A nanobody against the molybdopterin synthase sulfur carrier subunit

The starting design is a 112-residue nanobody modelled against the molybdopterin synthase sulfur carrier subunit from Bacillaceae. It sits over a largely hydrophobic patch, engaging it with both CDR loops and framework. Every structure here is computed, and every gain, loss or tie is an estimate rather than a measurement. Residues are numbered sequentially along each chain, not by an antibody scheme.

Target: MNKILFFAHLRDIAGEESIMLNVAGKTVSELKEIISEKYSVDKLDTVMTAINEEFASSEEIIYDGDVIAFIPPVSGG

Starting design: EVQLVESGGGLVQAGGSLRLSCVASGISLENGLYAWYRQPPGNERDWVATIYFRSTKYADSVKGRFTVSRDNAKNTLYLQMNSLEPEDTATYYCWDDKDDIWGQGTLVTVSS

Modelled complex:
């Protein structure tokens, strides 16, 4: 079981600051696809990801109990 | 009242260095999400660097030249800018995700 944290405008899209998903064994890239489909958003390619408070690549594997943060770049208006 | 105030901007020649400061008031800078952005004249605001807890990430255009740091005792976020180029000319802003607030900006002008 994994906690997914949403930052910046992603909080508004998800309607929550966090969710719980069972994604242990998946890559960050696969998690991005799951989230993109769940909320019907464009690909999250530009969204930075942190695992347990450290920035992580799209190829990193998620372990049970990991906390994953989604950190989009904020566009100026 | 929560405020961010940037300072340290100015005129510098290409190849020079500047350190920008972002002083927070009304909140404590904590292990959270903070970022630096810049707006070149006549352009949109561009992402520069992000700090999340102790982890940092940089735009490709500044990687290896810019460093973000945080001094919790001074409640201040820093951007150390080295090897400045004319393309770095912009108003630089700090941003706090939790409160969704921006500073008023500090102008950096890099002359050739």
């Amino acid at each position: 079981m994994n906690k997914i944290l949403f930052f910046a405008h992603l909080r508004d899209i998800a309607g929550e600051e966090s969710i719980m998903l069972n994604v242990a064994g998946k890559t960050v890239s696969e998690l991005k696809e799951i989230i993109s489909e769940k909320y019907s958003v464009d690909k999250l390619d530009t969204v930075m990801t942190a695992i347990n408070e450290e920035f992580a690549s799209s190829e990193e594997i998620i372990y049970d109990g990991d906390v994953i943060a989604f950190i989009p770049p904020v566009s100026g208006g | 009242e929560v405020q961010l105030v940037e300072s340290g901007g100015g005129l510098v020649q290409a190849g020079g260095s500047l350190r920008l400061s972002c002083v927070a008031s009304g909140i404590s800078l904590e292990n959270g999400l903070y970022a630096w952005y810049r707006q070149p004249p006549g352009n949109e605001r561009d992402w520069v660097a992000t700090i999340y807890f102790r982890s940092t990430k940089y735009a490709d255009s500044v990687k290896g030249r810019f460093t973000v740091s945080r001094d919790n005792a001074k409640n201040t976020l820093y951007l150390q800018m080295n090897s400045l180029e004319p393309e770095d000319t912009a108003t630089y802003y700090c941003w706090d995700d939790k409160d969704d607030i921006w500073g008023q900006g500090t102008l950096v002008t890099v002359s050739s």

In CDR1, the binder's Leu33 rests against target Phe7 and Ile71. In CDR2, Tyr52 reaches across target Phe7, Ala50, Glu53, Phe55, Ala69 and Ile71. Beside it, Phe53 lies against target Glu53, Ser55 hydrogen-bonds to the backbone of target Phe55, and Thr50 and Lys57 cover target Met48 and Phe55. In CDR3, Trp95 meets target Ala8 and Val74, while Asp97 forms a salt bridge with target Arg11. The framework adds Trp47 against target Met48, and Tyr37 and Trp102 against target Val74.

As for L33F/Y52M/T56L, the binder is predicted to end up binding far worse than the starting design. The mutant cannot be placed reliably on the target, so there are no new contacts to read. Losing the Tyr52 ring while enlarging Leu33, which shares target Phe7 and Ile71 with it, could disrupt the patch, but the effects cannot be separated from each other or from that of Leu56.

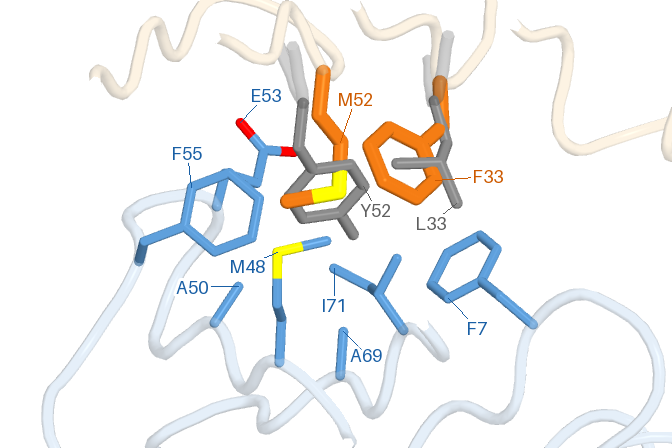
Y52M and L33F near target Phe7, Phe55 and Ile71, with old side chains in gray, new ones in orange and target residues in blue. In every panel, a dashed line is a polar contact in that particular model; a bond that most other predictions lack is treated as absent in the text.

Once L33P is made, the modelled interaction is strengthened, and this mutant becomes the current lead. Pro33 touches target Phe7 and Ile71 just as leucine did, so no new partner accounts for the gain. Proline offers a compact nonpolar ring and restricts the backbone, and it may hold CDR1 in a shape that suits these hydrophobic residues.

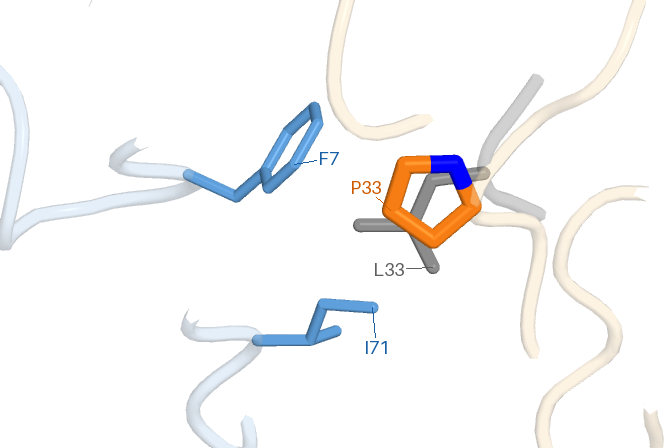
L33P beside target Phe7 and Ile71.

The R54H mutant is expected to bind about as well as the current lead, and the replacement is not kept. Although it lies in CDR2, neither arginine nor histidine at position 54 makes lasting contact with the target, which fits the indifference to size and charge.

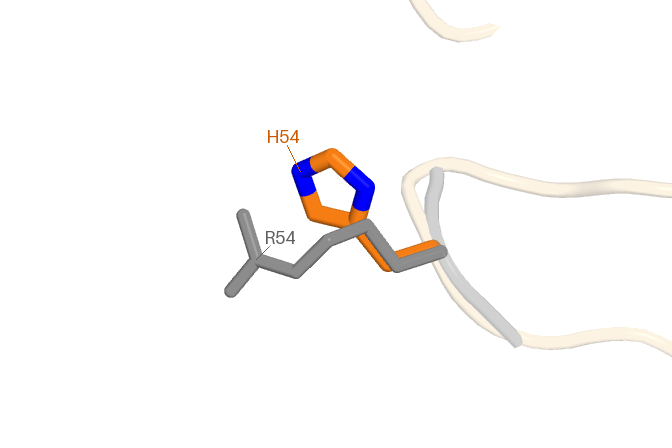
R54H, with no target residue near enough to be drawn.

With Y34M, the binder ends up with better predicted binding, and the replacement joins Pro33 in the current lead. Neither tyrosine nor methionine here engages the target consistently, so the contacts do not explain it. A flexible nonpolar side chain might settle better within the nanobody and support neighbouring Pro33, but that is conjecture.

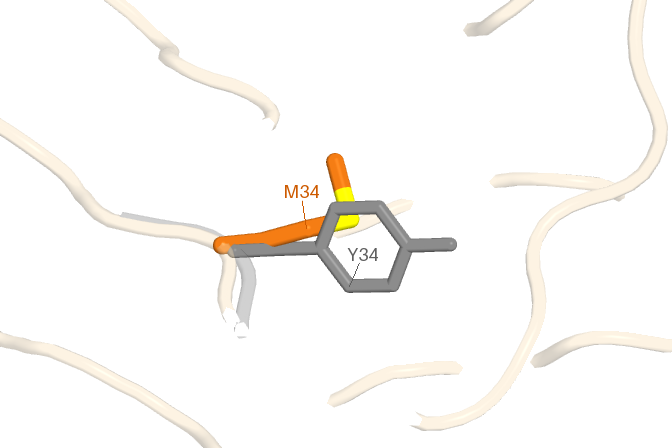
Y34M, with no target residue within drawing range.

Once Y52V/F53K/S55W is made, the computed interaction is severely undermined, and no trustworthy bound arrangement emerges. Valine is much shorter than Tyr52, lysine replaces the ring that lay against target Glu53, and tryptophan puts bulk where Ser55 bonded to the target backbone. Any of these could be responsible. A potential charge pair between Lys53 and target Glu53 is evidently not enough to rescue the combination.

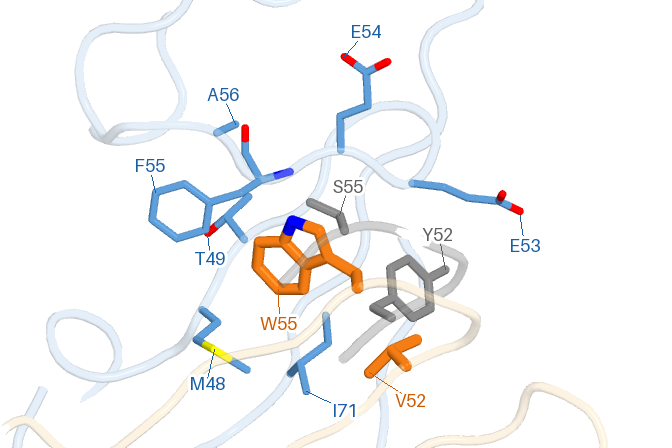
S55W and Y52V near target Glu53, Glu54, Phe55 and Ile71.

The S28T mutant is predicted to bind about the same, so the current lead stands. The replacement adds only a methyl group, at a CDR1 position where neither side chain has a regular partner on the target.

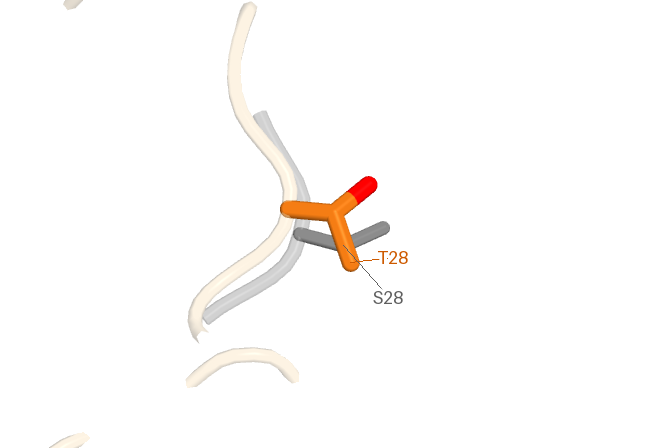
S28T, with no target residue close enough to show.

As for W95V, the binder is expected to bind worse. Trp95 lay against target Ala8 and Val74, whereas valine only grazes Val74. The neighbouring contacts shift too: binder Asp97 loses its contact with target Phe7, its hydrogen bond to the Ala8 backbone and its salt bridge with Arg11. Binder Lys98 takes over, touching Phe7 and hydrogen-bonding through its backbone to Ala8 and Arg11. The large indole therefore seems both to cover hydrophobic surface and to keep CDR3 in position.

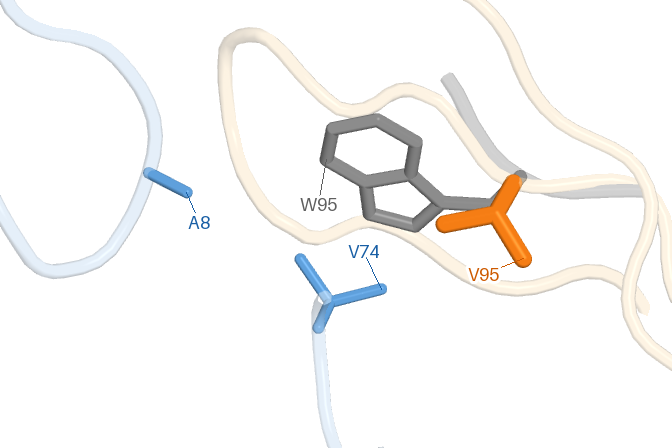
W95V beside target Ala8 and Val74.

Once S28T/T56V/D99G is made, the predicted interaction is strengthened, and all three replacements pass into the current lead. Positions 28 and 99 remain without stable target contacts, and Val56 brushes target Phe55 as lightly as threonine did. S28T was neutral alone, which points toward the other two or the combination. Valine may suit the edge of an aromatic ring, and glycine may ease the CDR3 turn, but neither is tested separately.

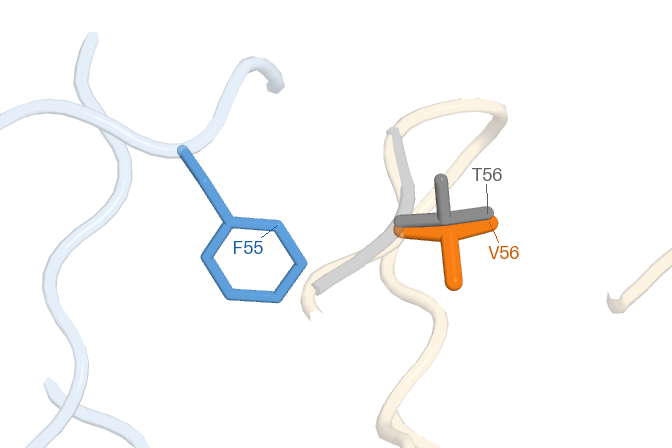
T56V next to target Phe55.

The Y52L mutant is modelled as binding far worse than the current lead. Leucine keeps target Glu53 and Phe55 but loses Phe7, Ala50, Ala69 and Ile71. This single replacement suggests that hydrophobicity alone is insufficient at position 52, and that the length and flat face of the ring are needed to reach the target's strands.

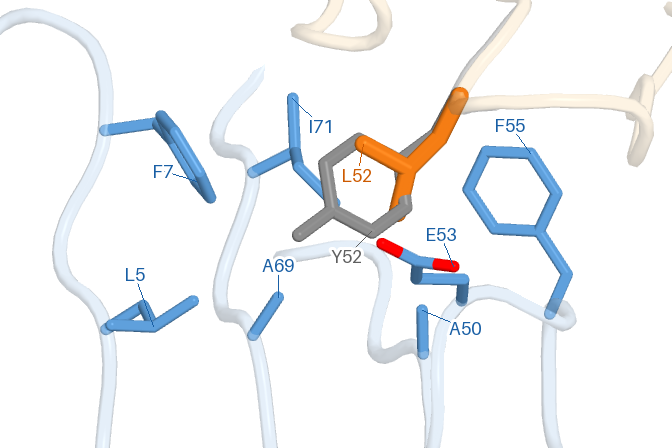
Y52L among target Phe7, Ala50, Glu53, Phe55, Ala69 and Ile71.

With P33I, the binder ends up with weaker predicted binding. Isoleucine still meets target Phe7 and Ile71, so the partners are unchanged. Proline has now outdone both leucine and isoleucine, suggesting that its compact shape or backbone restraint matters more than extra hydrocarbon.

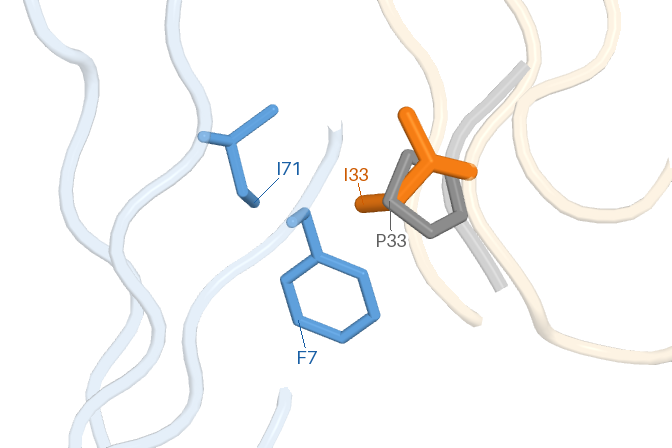
P33I beside target Phe7 and Ile71.

Once D97W is made, the computed interaction is badly undermined. Asp97 touched target Phe7, accepted a hydrogen bond from the backbone of Ala8 and paired with Arg11 on the helix. Tryptophan lies against Phe7 and Arg11 but makes neither polar link. A small carboxylate can satisfy a backbone amide and a positive charge together, and added surface apparently cannot compensate.

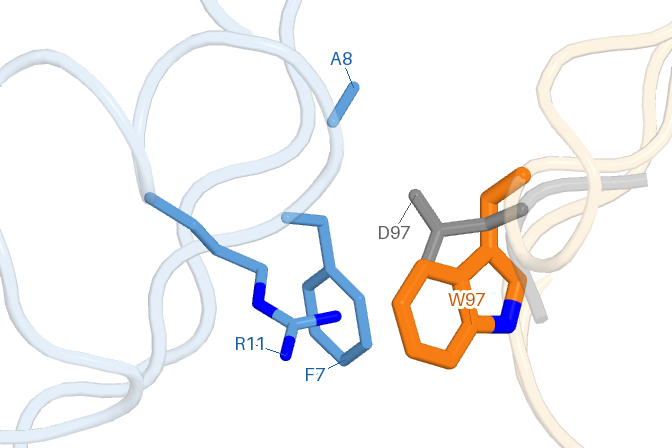
D97W near target Phe7, Ala8 and Arg11.

The P33L/F53H/K57Q mutant is expected to bind worse. Every partner is retained: Leu33 meets target Phe7 and Ile71, His53 meets Glu53, and Gln57 meets Met48 and Phe55. Returning to leucine reverses an earlier gain and plausibly contributes, but the effects of the other two replacements are unresolved.

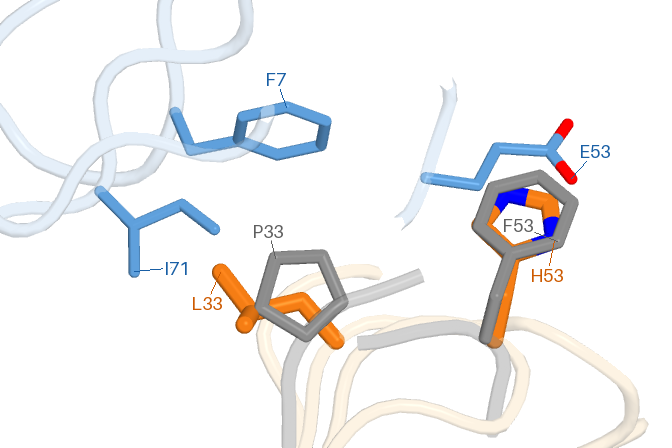
P33L and F53H with target Phe7, Glu53 and Ile71.

As for P33V/Y52H/K57G, predicted binding ends up far worse. Val33 keeps proline's partners, but His52 no longer reaches target Ala50 or Ala69. Gly57 only skims target Met48 and Phe55, which the long lysine chain covered, and binder Thr50 also loses Phe55. Coverage thins at several places along CDR2, so the loss may well be cumulative.

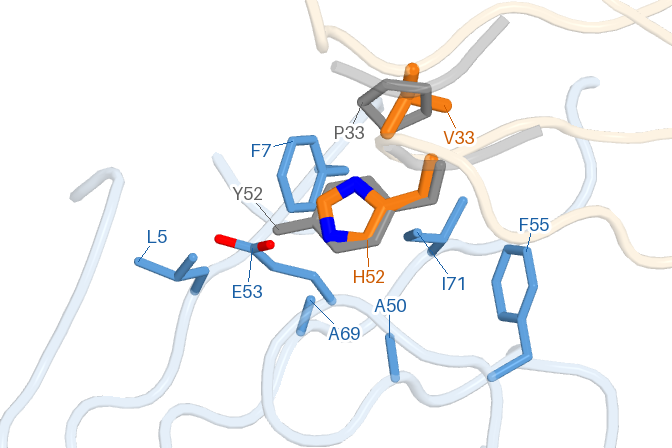
Y52H and P33V near target Phe7, Ala50, Phe55, Ala69 and Ile71.

Once D97S is made, the modelled interaction is weakened. Serine makes only glancing contact with target Phe7 and Arg11, and both the salt bridge and the bond to the Ala8 backbone disappear. With a small polar residue and a large aromatic one both falling short, the carboxylate looks like the useful feature. The milder loss with serine may reflect its being easier to accommodate.

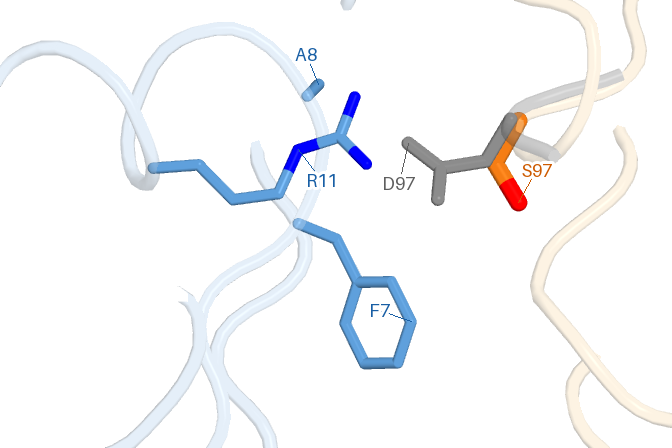
D97S near target Phe7, Ala8 and Arg11.

The Y52H mutant is predicted to bind worse. The smaller, more polar ring keeps target Phe7, Glu53, Phe55 and Ile71 but again misses Ala50 and Ala69. It preserves more of tyrosine's footprint than leucine did and costs less, consistent with a need for a flat ring with reach. The loss is also smaller than with P33V/Y52H/K57G, implying that one or both companion replacements added to the damage there.

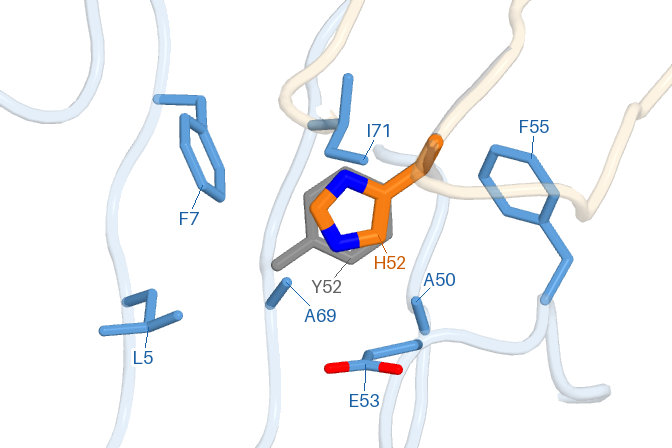
Y52H among target Phe7, Ala50, Glu53, Phe55, Ala69 and Ile71.

With F53L, the binder is expected to bind far worse. Leucine touches target Glu53 just as phenylalanine did, so the contacts do not account for a drop this large. The ring may fit the glutamate side chain better or help shape CDR2.

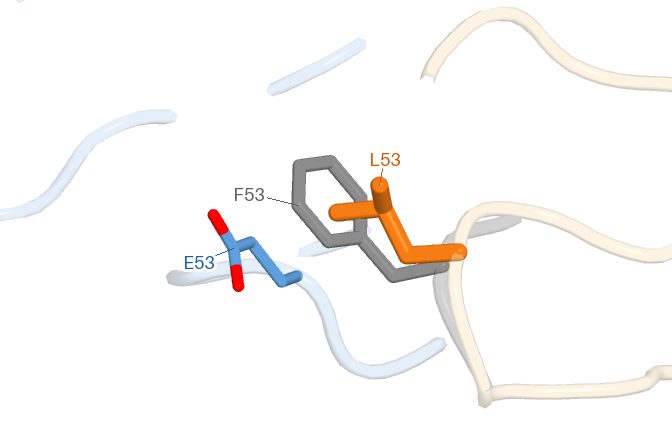
F53L beside target Glu53.

Once Y52F/F53G/K57D is made, the predicted interaction is weakened. Phe52 retains all of tyrosine's partners, Gly53 scarcely reaches target Glu53, and Asp57 still meets Met48 and Phe55. The lost ring at 53, the missing hydroxyl at 52 or an acid beside hydrophobic residues could each contribute. This mutant suffers less than F53L alone, so side-chain size at 53 cannot be the whole story.

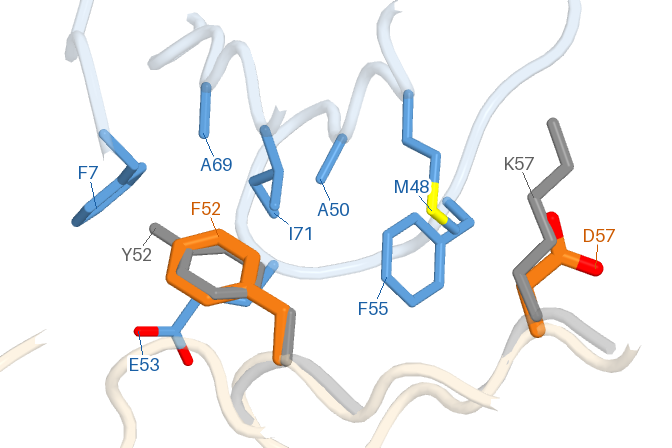
Y52F and K57D near target Phe7, Met48, Phe55 and Ile71.

The P33S/F53L/S55G mutant is computed to bind far worse, and its position on the target is too uncertain to interpret. F53L was already very costly alone. Giving up proline's nonpolar ring and the Ser55 hydroxyl may compound that, though their shares are unknown.

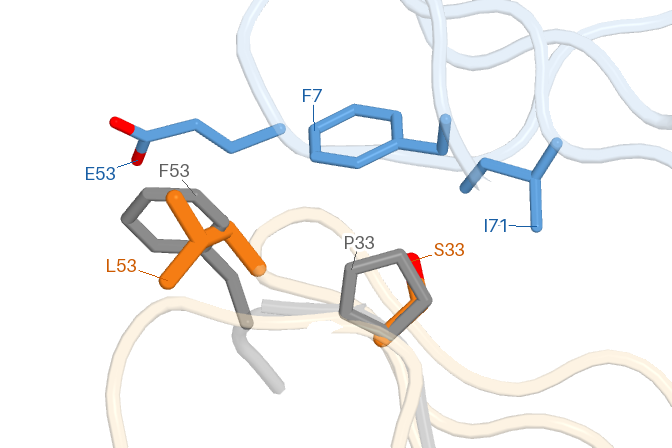
P33S and F53L laid onto the earlier design's pose, with target Phe7, Glu53 and Ile71.

The best design overall therefore carries S28T/L33P/Y34M/T56V/D99G. It is predicted to bind far better than the start, with a confidently modelled interface. The original target partners remain, and the binder's Arg45 and Trp102 now also touch target Gly76.

Final design: EVQLVESGGGLVQAGGSLRLSCVASGITLENGPMAWYRQPPGNERDWVATIYFRSVKYADSVKGRFTVSRDNAKNTLYLQMNSLEPEDTATYYCWDDKGDIWGQGTLVTVSS

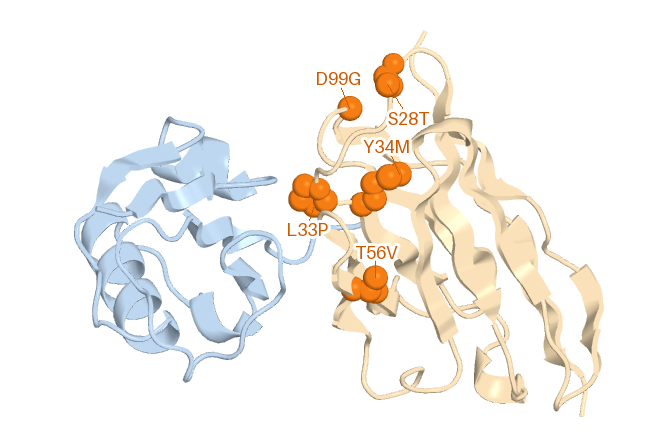
The final complex, with the target in pale blue, the binder in pale orange and side chains that differ from the start as orange spheres.

For this target, the predictions favor a long aromatic side chain at binder position 52, best tyrosine among those tried, spanning the patch from target Phe7 to Phe55. They favor phenylalanine at 53 against target Glu53, compact proline at 33 against Phe7 and Ile71, tryptophan at 95 over Ala8 and Val74, and aspartate at 97 to engage Arg11 and the Ala8 backbone. Ser55 and Lys57 are sensible to retain, although they were changed only in combinations, and the framework contacts were never varied.

The predictions disfavor shrinking the rings at 52 and 95, leucine at 53, larger aliphatic residues at 33, and trading the acid at 97 for bulk or a hydroxyl. The room for improvement appears to lie around these anchors, in replacements such as Met34 and the Val56 and Gly99 combination, which make little or no contact with the target themselves.